Reading an Interface: A Minibinder Against a DUF3630 Domain-Containing Protein

The target is a DUF3630 domain-containing protein from Pseudomonadota; the sequence used may be one domain of it. The binder is a 91-residue helical minibinder.

Target sequence: MTSPVRFRVRPVFHGSDLLVEVLDDHRAADFPDVAAILQDALHSARVPHPDGLDDPTVALSQDRYFSYWTYDRGRYEIDDDIWALFVTASTDNASVVADIERALVSTGKFAKEDVDASA
Starting design: GEEEFRERVKELTIWTKPAASKLLVDAVLGSKTSKKVEEIRENWQDKFLEFMEEKVEDEELIRAVYDEYYDKYVGPRLDKIKAYFEEEEAQ

Folding the sequences together gives this model.
């Protein structure tokens, strides 16, 4: 039985919007499918990113693309990167992040980590 | 100690990635030539330092995060995008 995946919710580096950081080796074969979990929990659908971040001519070949999602209470984006998997929301941030946190915890596969003071 | 420093570098790299990623992608979306991509590379260090210095005072820590970021993310991504445009320009 593997330990739960850690995640954090804290303000972005510059600003007050909350950022969800999904930690541990998210590229491992048995890592939970965060996109599918959120899609199922929130009944969300993938839509084109309004800023064109899905454009394959600018996508980095070694990283997965941004994906942008909409549901009845708002919108969020997933940034699957080599250091971590991030979930952000540019509108209705606090309520969308709260929905995301609830969805992750409800699976029993994720545990929210306390946030340490940053440097 | 050195273990604590490396952990702080890792944590800052993770925390700053979403904003730095958006800045890089936004600049790349406007680029249509290999020359324009190289202009991003030349300016990236100054922008990154300004970005970090608003919250971080430890210059050694900033430099370590910059090196990690550039080596594993910014540099390789710009190299691949530049090569894509160079191939188009040779057509």

Structures and outcomes alike are computed, not measured: each variant's change in binding reflects how a structure prediction model scores its interface.

In the starting model, three binder helices meet the target. On helix 1, W15 and T16 lie against the target loop around F13, K17 forms salt bridges with target D79 and D81, and P18 covers target L19 and F86. Further along, V25, V28 and L29 touch target L53 and V58. Helix 2 brings F51, M52, E54 and K55 to target F13 and H14. Helix 3 lays E68, Y69, K72 and Y73 around target W83, while R77 pairs with target D63.

Each variant below is built on the parent, meaning the best design so far. Try to guess each outcome before reading the result.

1. What happens when M52 on helix 2 becomes tyrosine and R77 on helix 3 becomes alanine?
Result: M52Y + R77A is predicted to destabilize the complex, so the parent stays. In the parent, M52 packs against target F13 and R77 forms a salt bridge with target D63. The variant's pose is too uncertain to read new contacts. Alanine carries no charge to pair with D63, which may contribute, but the two changes are not separated.

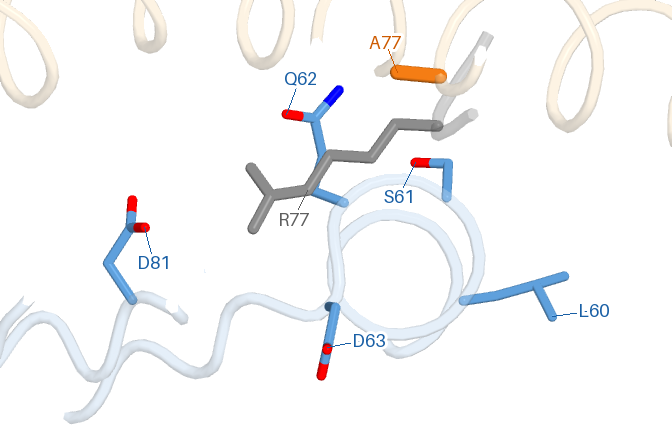
R77A in close-up, with the old side chain in gray, the new one in orange and target residues L60, S61, Q62, D63 and D81 in blue. Dashes in these pictures mark polar contacts in a single prediction; the text follows the consensus of the predictions, so the two can differ.

2. What do E11A and K17E on helix 1 do, combined with E54I on helix 2?
Result: Predicted binding is weaker for E11A + K17E + E54I, and the parent is kept. E11 pairs with target R8, K17 with target D79 and D81, and E54 hydrogen-bonds to target H14. No reliable new contacts can be read. A likely factor is K17E, which sets a negative charge where the target is already acidic, though all three changes arrive together.

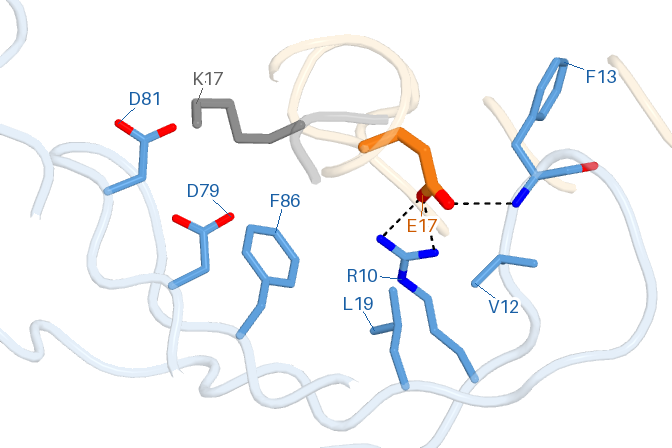
K17E in close-up, with target residues R10, V12, F13, L19, D79, D81 and F86.

3. How does the design respond to E11D on helix 1 and V56L in the loop after helix 2?
Result: Predicted affinity decreases with E11D + V56L; the parent is unchanged. Before the changes, E11 has its salt bridge with target R8 and V56 packs on target F13. Both replacements are conservative, one keeping the charge and the other the greasy character. With the new interface poorly defined, the contacts do not explain the loss.

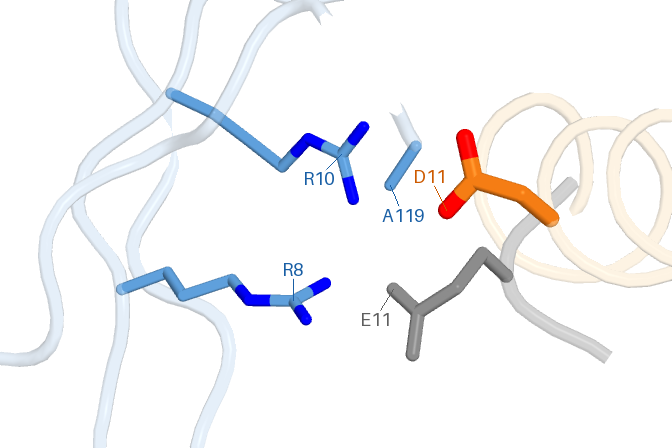
E11D in close-up, with target residues R8, R10 and A119.

4. What if three helix 1 residues change at once: E11G, L12V and I14V?
Result: E11G + L12V + I14V is predicted to diminish binding, and the parent carries on. E11 pairs with target R8, L12 only grazes target F13, and I14 packs on target F86. The modelled pose is again unclear. Glycine has no side chain to offer R8, and valine is smaller than isoleucine, so lost contact is a plausible reason, with no way to divide the blame.

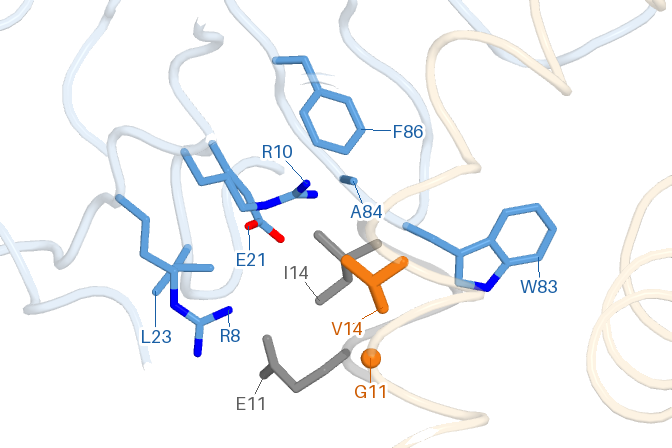
I14V and E11G in close-up, with target residues R8, R10, E21, L23, W83, A84 and F86.

5. What do K22H on helix 1 and E68R on helix 3 do together?
Result: Predicted affinity is lower for K22H + E68R, and the parent remains. K22 has no lasting contact with the target, whereas E68 packs on target W83 and hydrogen-bonds to it. The variant's own contacts cannot be trusted. Reversing the charge at 68 may disturb that hydrogen bond, but K22H is not ruled out.

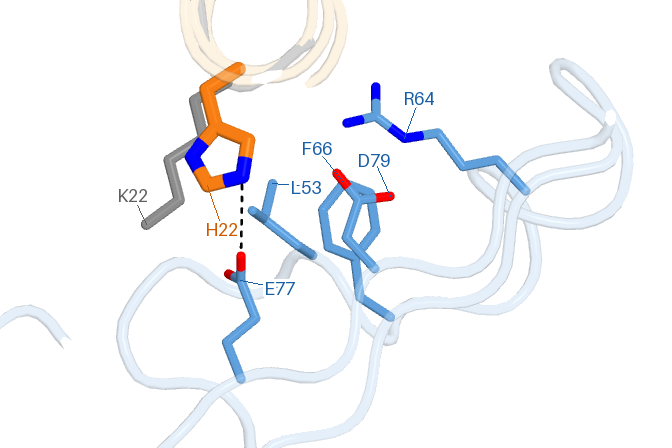
K22H in close-up, with target residues L53, R64, F66, E77 and D79.

6. Can L29 near the end of helix 1 become serine while Y73 on helix 3 becomes arginine?
Result: L29S + Y73R is predicted to destabilize the complex strongly; the parent holds its place. L29 packs on target V58, and Y73 lies on target W83. No dependable pose shows what replaces them. Serine is small and polar, a poor substitute for leucine beside a valine, and Y73R removes an aromatic ring from W83. Either change could matter.

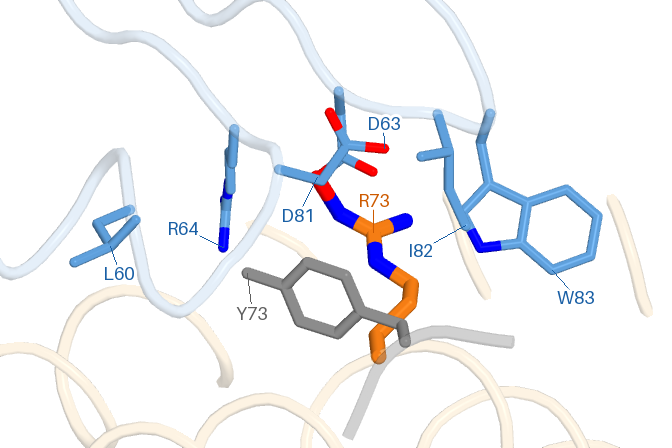
Y73R in close-up, with target residues L60, D63, R64, D81, I82 and W83.

7. What is the combined effect of E11D, E54L and K72N, one change on each helix?
Result: E11D + E54L + K72N leaves predicted binding about level, so the parent is not replaced. D11 keeps the salt bridge with target R8 and adds one with target R10. L54 still packs on target H14 but loses its hydrogen bond, and N72 only skims target I82 and W83. Elsewhere, L24 gains target S61, while M52 loses target F13 and F51 its backbone hydrogen bond to H14. Gains and losses may roughly cancel.

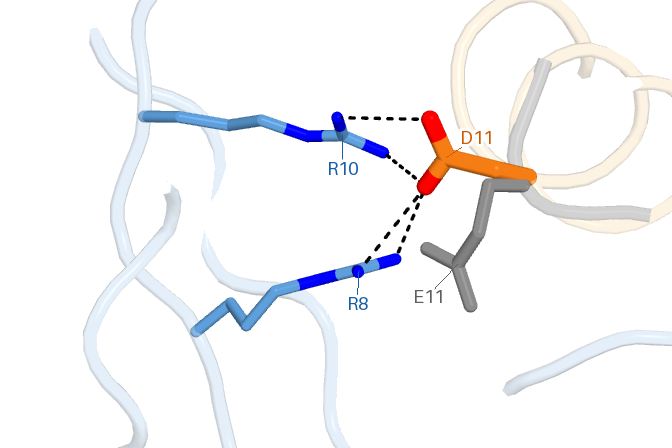
E11D in close-up, with target residues R8 and R10.

8. What happens with P18G and L29W on helix 1, plus E54Y on helix 2?
Result: Predicted binding is much weaker for P18G + L29W + E54Y, and the parent is retained. P18 covers target L19 and F86, L29 packs on target V58, and E54 hydrogen-bonds to target H14. What the new residues do cannot be read with confidence. Glycine has no side chain to cover L19 and F86, a possible part of the loss, though the two bulky aromatics may also contribute.

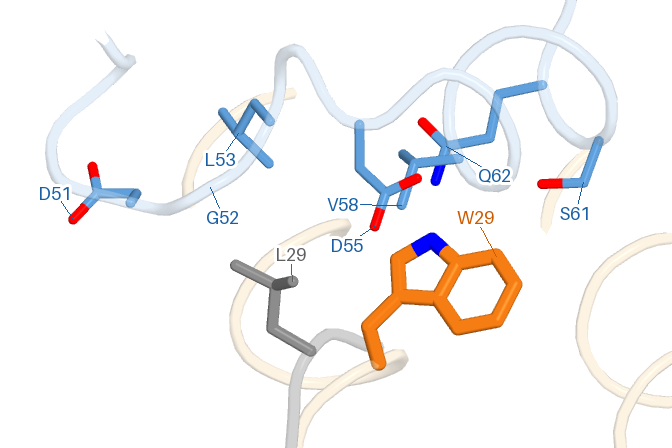
L29W in close-up, with target residues D51, G52, L53, D55, V58, S61 and Q62.

9. What do T13V and A19D on helix 1 do, joined by K72N on helix 3?
Result: T13V + A19D + K72N is predicted to boost binding by a large margin and becomes the new parent. The side chain of D19 hydrogen-bonds to the backbone of target F13 and H14, where A19 had no steady contact. V13 and N72 both pack on target W83. The backbones of I14 and W15 now hydrogen-bond to target R10, while E11 loses its salt bridge with R8. D19's new polar contact probably helps, but no variant isolates it.

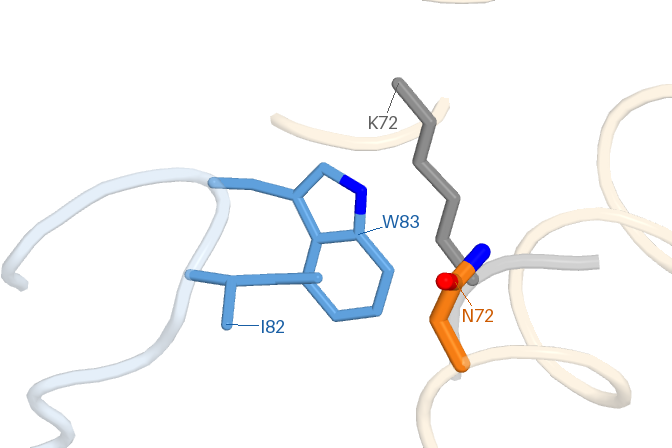
K72N in close-up, with target residues I82 and W83.

10. How does the new parent take V56A in the loop and Y84F on helix 3?
Result: Predicted affinity drops sharply with V56A + Y84F, and the parent stands. V56 now only brushes target F13, while Y84 packs on target P56, T57 and L60. Phenylalanine keeps the ring and loses only the hydroxyl, so the size of the drop is surprising. With no trustworthy pose for the variant, the contacts leave it unexplained.

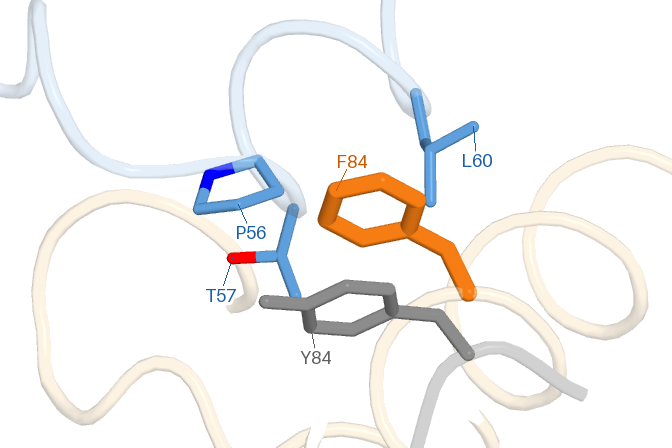
Y84F in close-up, with the variant laid onto the earlier design's pose and target residues P56, T57 and L60 shown.

11. What if L29 on helix 1 becomes arginine and Y69 on helix 3 becomes leucine?
Result: L29R + Y69L is predicted to stabilize the complex, and this variant is the next parent. R29 still packs on target V58, and L69 still packs on target W83. The backbones of V28 and G30 gain hydrogen bonds to target T57 and D55, while S21 loses one to target D79. Arginine's positive charge may suit the acidic residues near this end of helix 1, but the two changes share the credit.

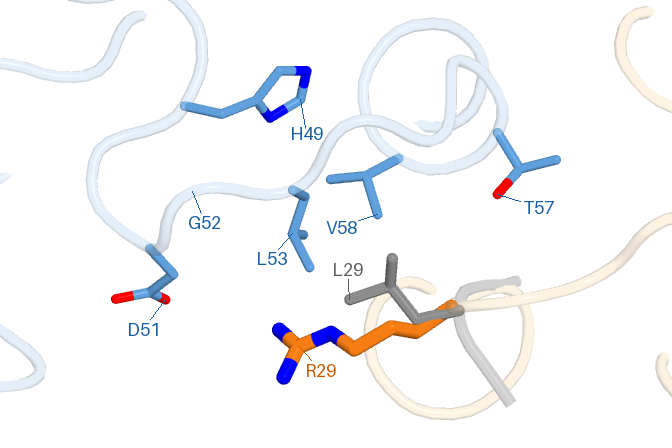
L29R in close-up, with target residues H49, D51, G52, L53, T57 and V58.

12. What follows from D19N and V25G on helix 1 with I81T on helix 3?
Result: D19N + V25G + I81T is predicted to diminish binding severely; the parent is kept. D19 hydrogen-bonds to the backbone of target F13 and H14, V25 lightly touches target V58, S61 and Q62, and I81 packs on target T57, L60 and S61. The new pose is not clear enough to interpret. V25G and I81T both give up greasy surface, a likely cost, but D19N may add to it.

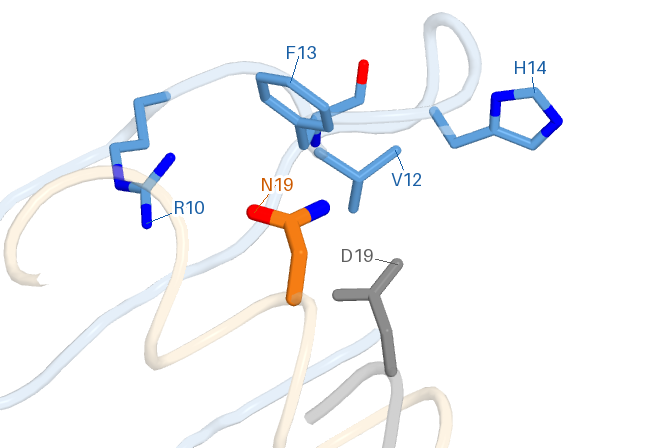
D19N in close-up, with target residues R10, V12, F13 and H14.

13. What do I14T on helix 1 and Y73E on helix 3 do?
Result: Predicted binding is weaker with I14T + Y73E, and the parent does not change. I14 packs on target E21, W83, A84 and F86; T14 keeps the backbone hydrogen bond to R10 but packs only on F86. Y73 leaves target W83, and E73 sits near target D81. Two negative charges so close probably repel, while the lost packing at 14 may also count.

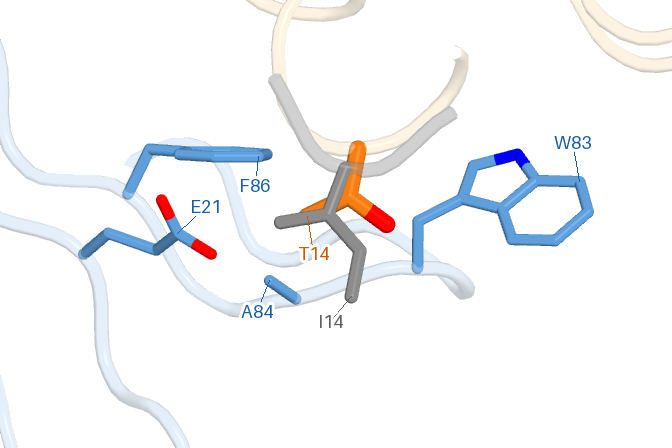
I14T in close-up, with target residues E21, W83, A84 and F86.

14. What if R29 becomes glutamine and L69 becomes serine?
Result: R29Q + L69S is predicted to destabilize the complex, leaving the parent in place. Q29 loses steady contact with the target, where R29 packs on V58, and S69 scarcely reaches target W83. E68 also loses its hydrogen bond to W83, although F51 gains packing on target F13. Serine's small, polar side chain probably covers W83 less well than leucine's, but the loss cannot be assigned to one position.

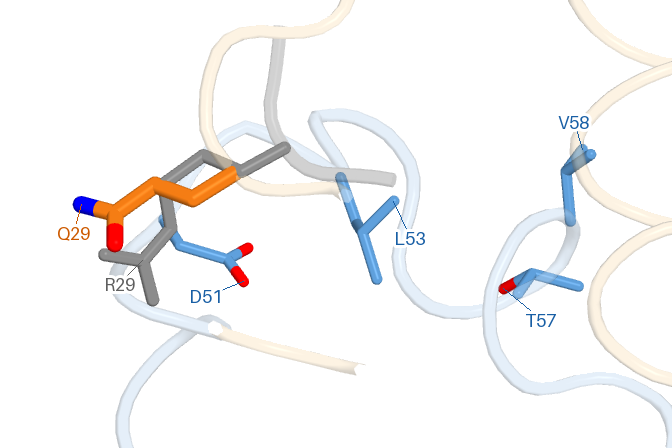
R29Q in close-up, with target residues D51, L53, T57 and V58.

15. What do V25I at the end of helix 1 and G30H + S31V in the following loop do?
Result: Predicted affinity increases with V25I + G30H + S31V, which takes over as parent. I25 packs on target F66, V31 packs on target T57, and F51 gains packing on target F13. In exchange, position 30 loses its backbone hydrogen bond to target D55, and H30 makes only light contact. The larger greasy side chains at 25 and 31 plausibly help, though the variant does not separate them.

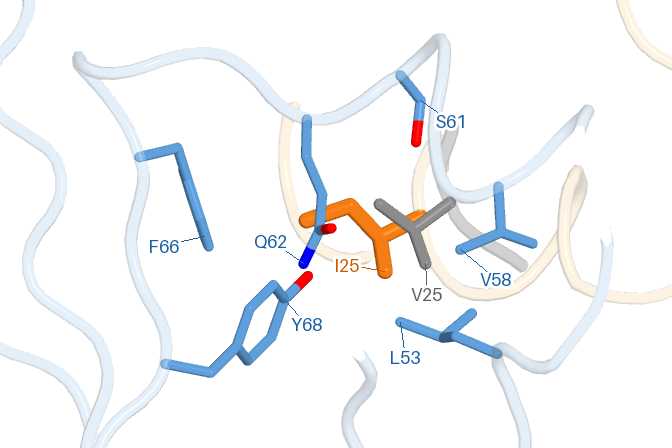
V25I in close-up, with target residues L53, V58, S61, Q62, F66 and Y68.

16. How does the parent respond to S21A and I25T on helix 1 plus Y73E on helix 3?
Result: S21A + I25T + Y73E leaves predicted binding far weaker, so the parent stays. The binder shifts in its modelled pose. T25 keeps target F66 and gains a hydrogen bond to target R64, and E73 still reaches target W83. Yet V13 and I14 lose their packing on W83, and R77 now sits near the like-charged R64, even as it pairs with D81. The lost greasy packing may outweigh the new polar contacts.

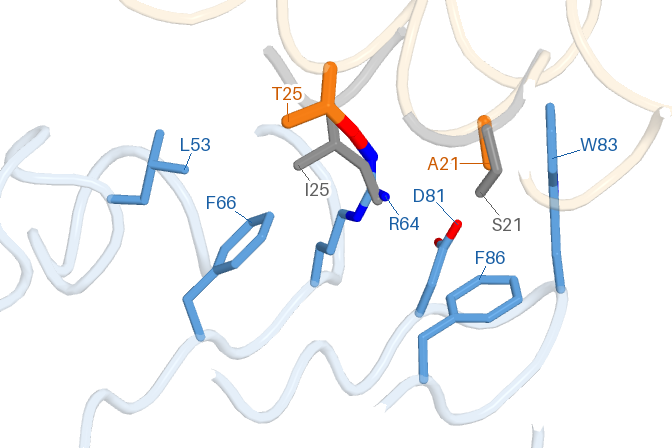
I25T and S21A in close-up, with the old binder laid onto the new pose and target residues L53, R64, F66, D81, W83 and F86 shown.

17. What do T16S and K17S on helix 1 do alongside Y73E on helix 3?
Result: T16S + K17S + Y73E is predicted to lower affinity greatly, and the parent is not displaced. T16 packs on target F13, K17 forms salt bridges with target D79 and D81, and Y73 packs on target W83. The variant gives no firm view of its contacts. Serine cannot supply lysine's positive charge to the two aspartates, a probable cost, but the other changes may share in it.

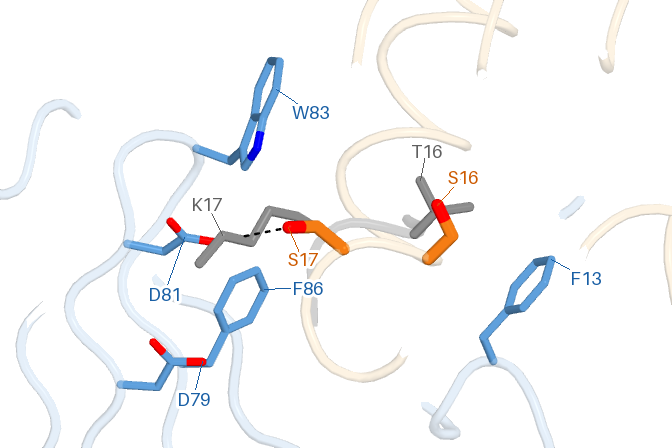
K17S and T16S in close-up, with target residues F13, D79, D81, W83 and F86.

The best design overall is the variant from trial 15, and its predicted affinity is far higher than the starting design's.

Final design: GEEEFRERVKELVIWTKPDASKLLIDAVRHVKTSKKVEEIRENWQDKFLEFMEEKVEDEELIRAVYDELYDNYVGPRLDKIKAYFEEEEAQ

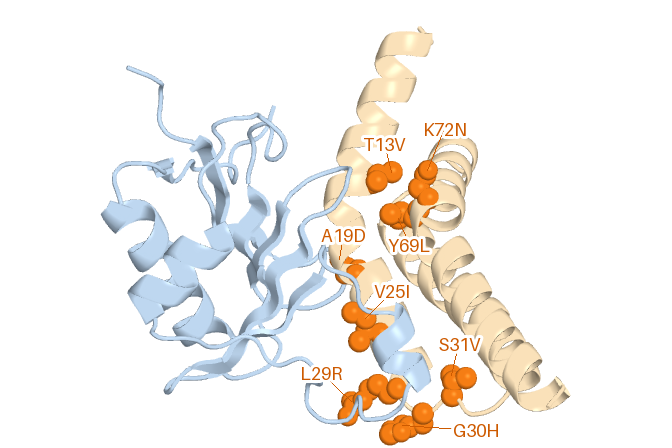
The whole final complex, with the target in pale blue, the binder in pale orange and the side chains that differ from the start as orange spheres.

What does this target want from a binder? The predictions favor a greasy surface around target W83 and F86, with positive charge beside D79 and D81. In the final model, V13, I14, L69 and Y73 pack on W83, while K17 pairs with both aspartates. Every variant that alters I14, K17 or Y73 scores worse, always in company with other changes. At 69, leucine appears in a gain and serine in a loss.

Around target F13 and H14, the model uses W15's neighbor T16, then D19, F51, M52, E54 and K55. An aspartate at 19, able to hydrogen-bond to the target's backbone, arrives with the largest gain. E54 looks more forgiving, since leucine there belongs to a variant that holds level.

Toward target T57, L60 and F66, the predictions favor greasy side chains at 25, 31 and 81, with Y84 kept as tyrosine. Position 29 suits arginine, which in the final model hydrogen-bonds to the backbone of target D51; serine, tryptophan and glutamine there all come with losses.

The things to avoid are negative charge near D79 and D81, and small or polar replacements where the binder covers W83 or F66. E11's salt bridge with R8 seems dispensable, as the best designs do without it. Most changes were tried in groups, so these are leanings to test one position at a time.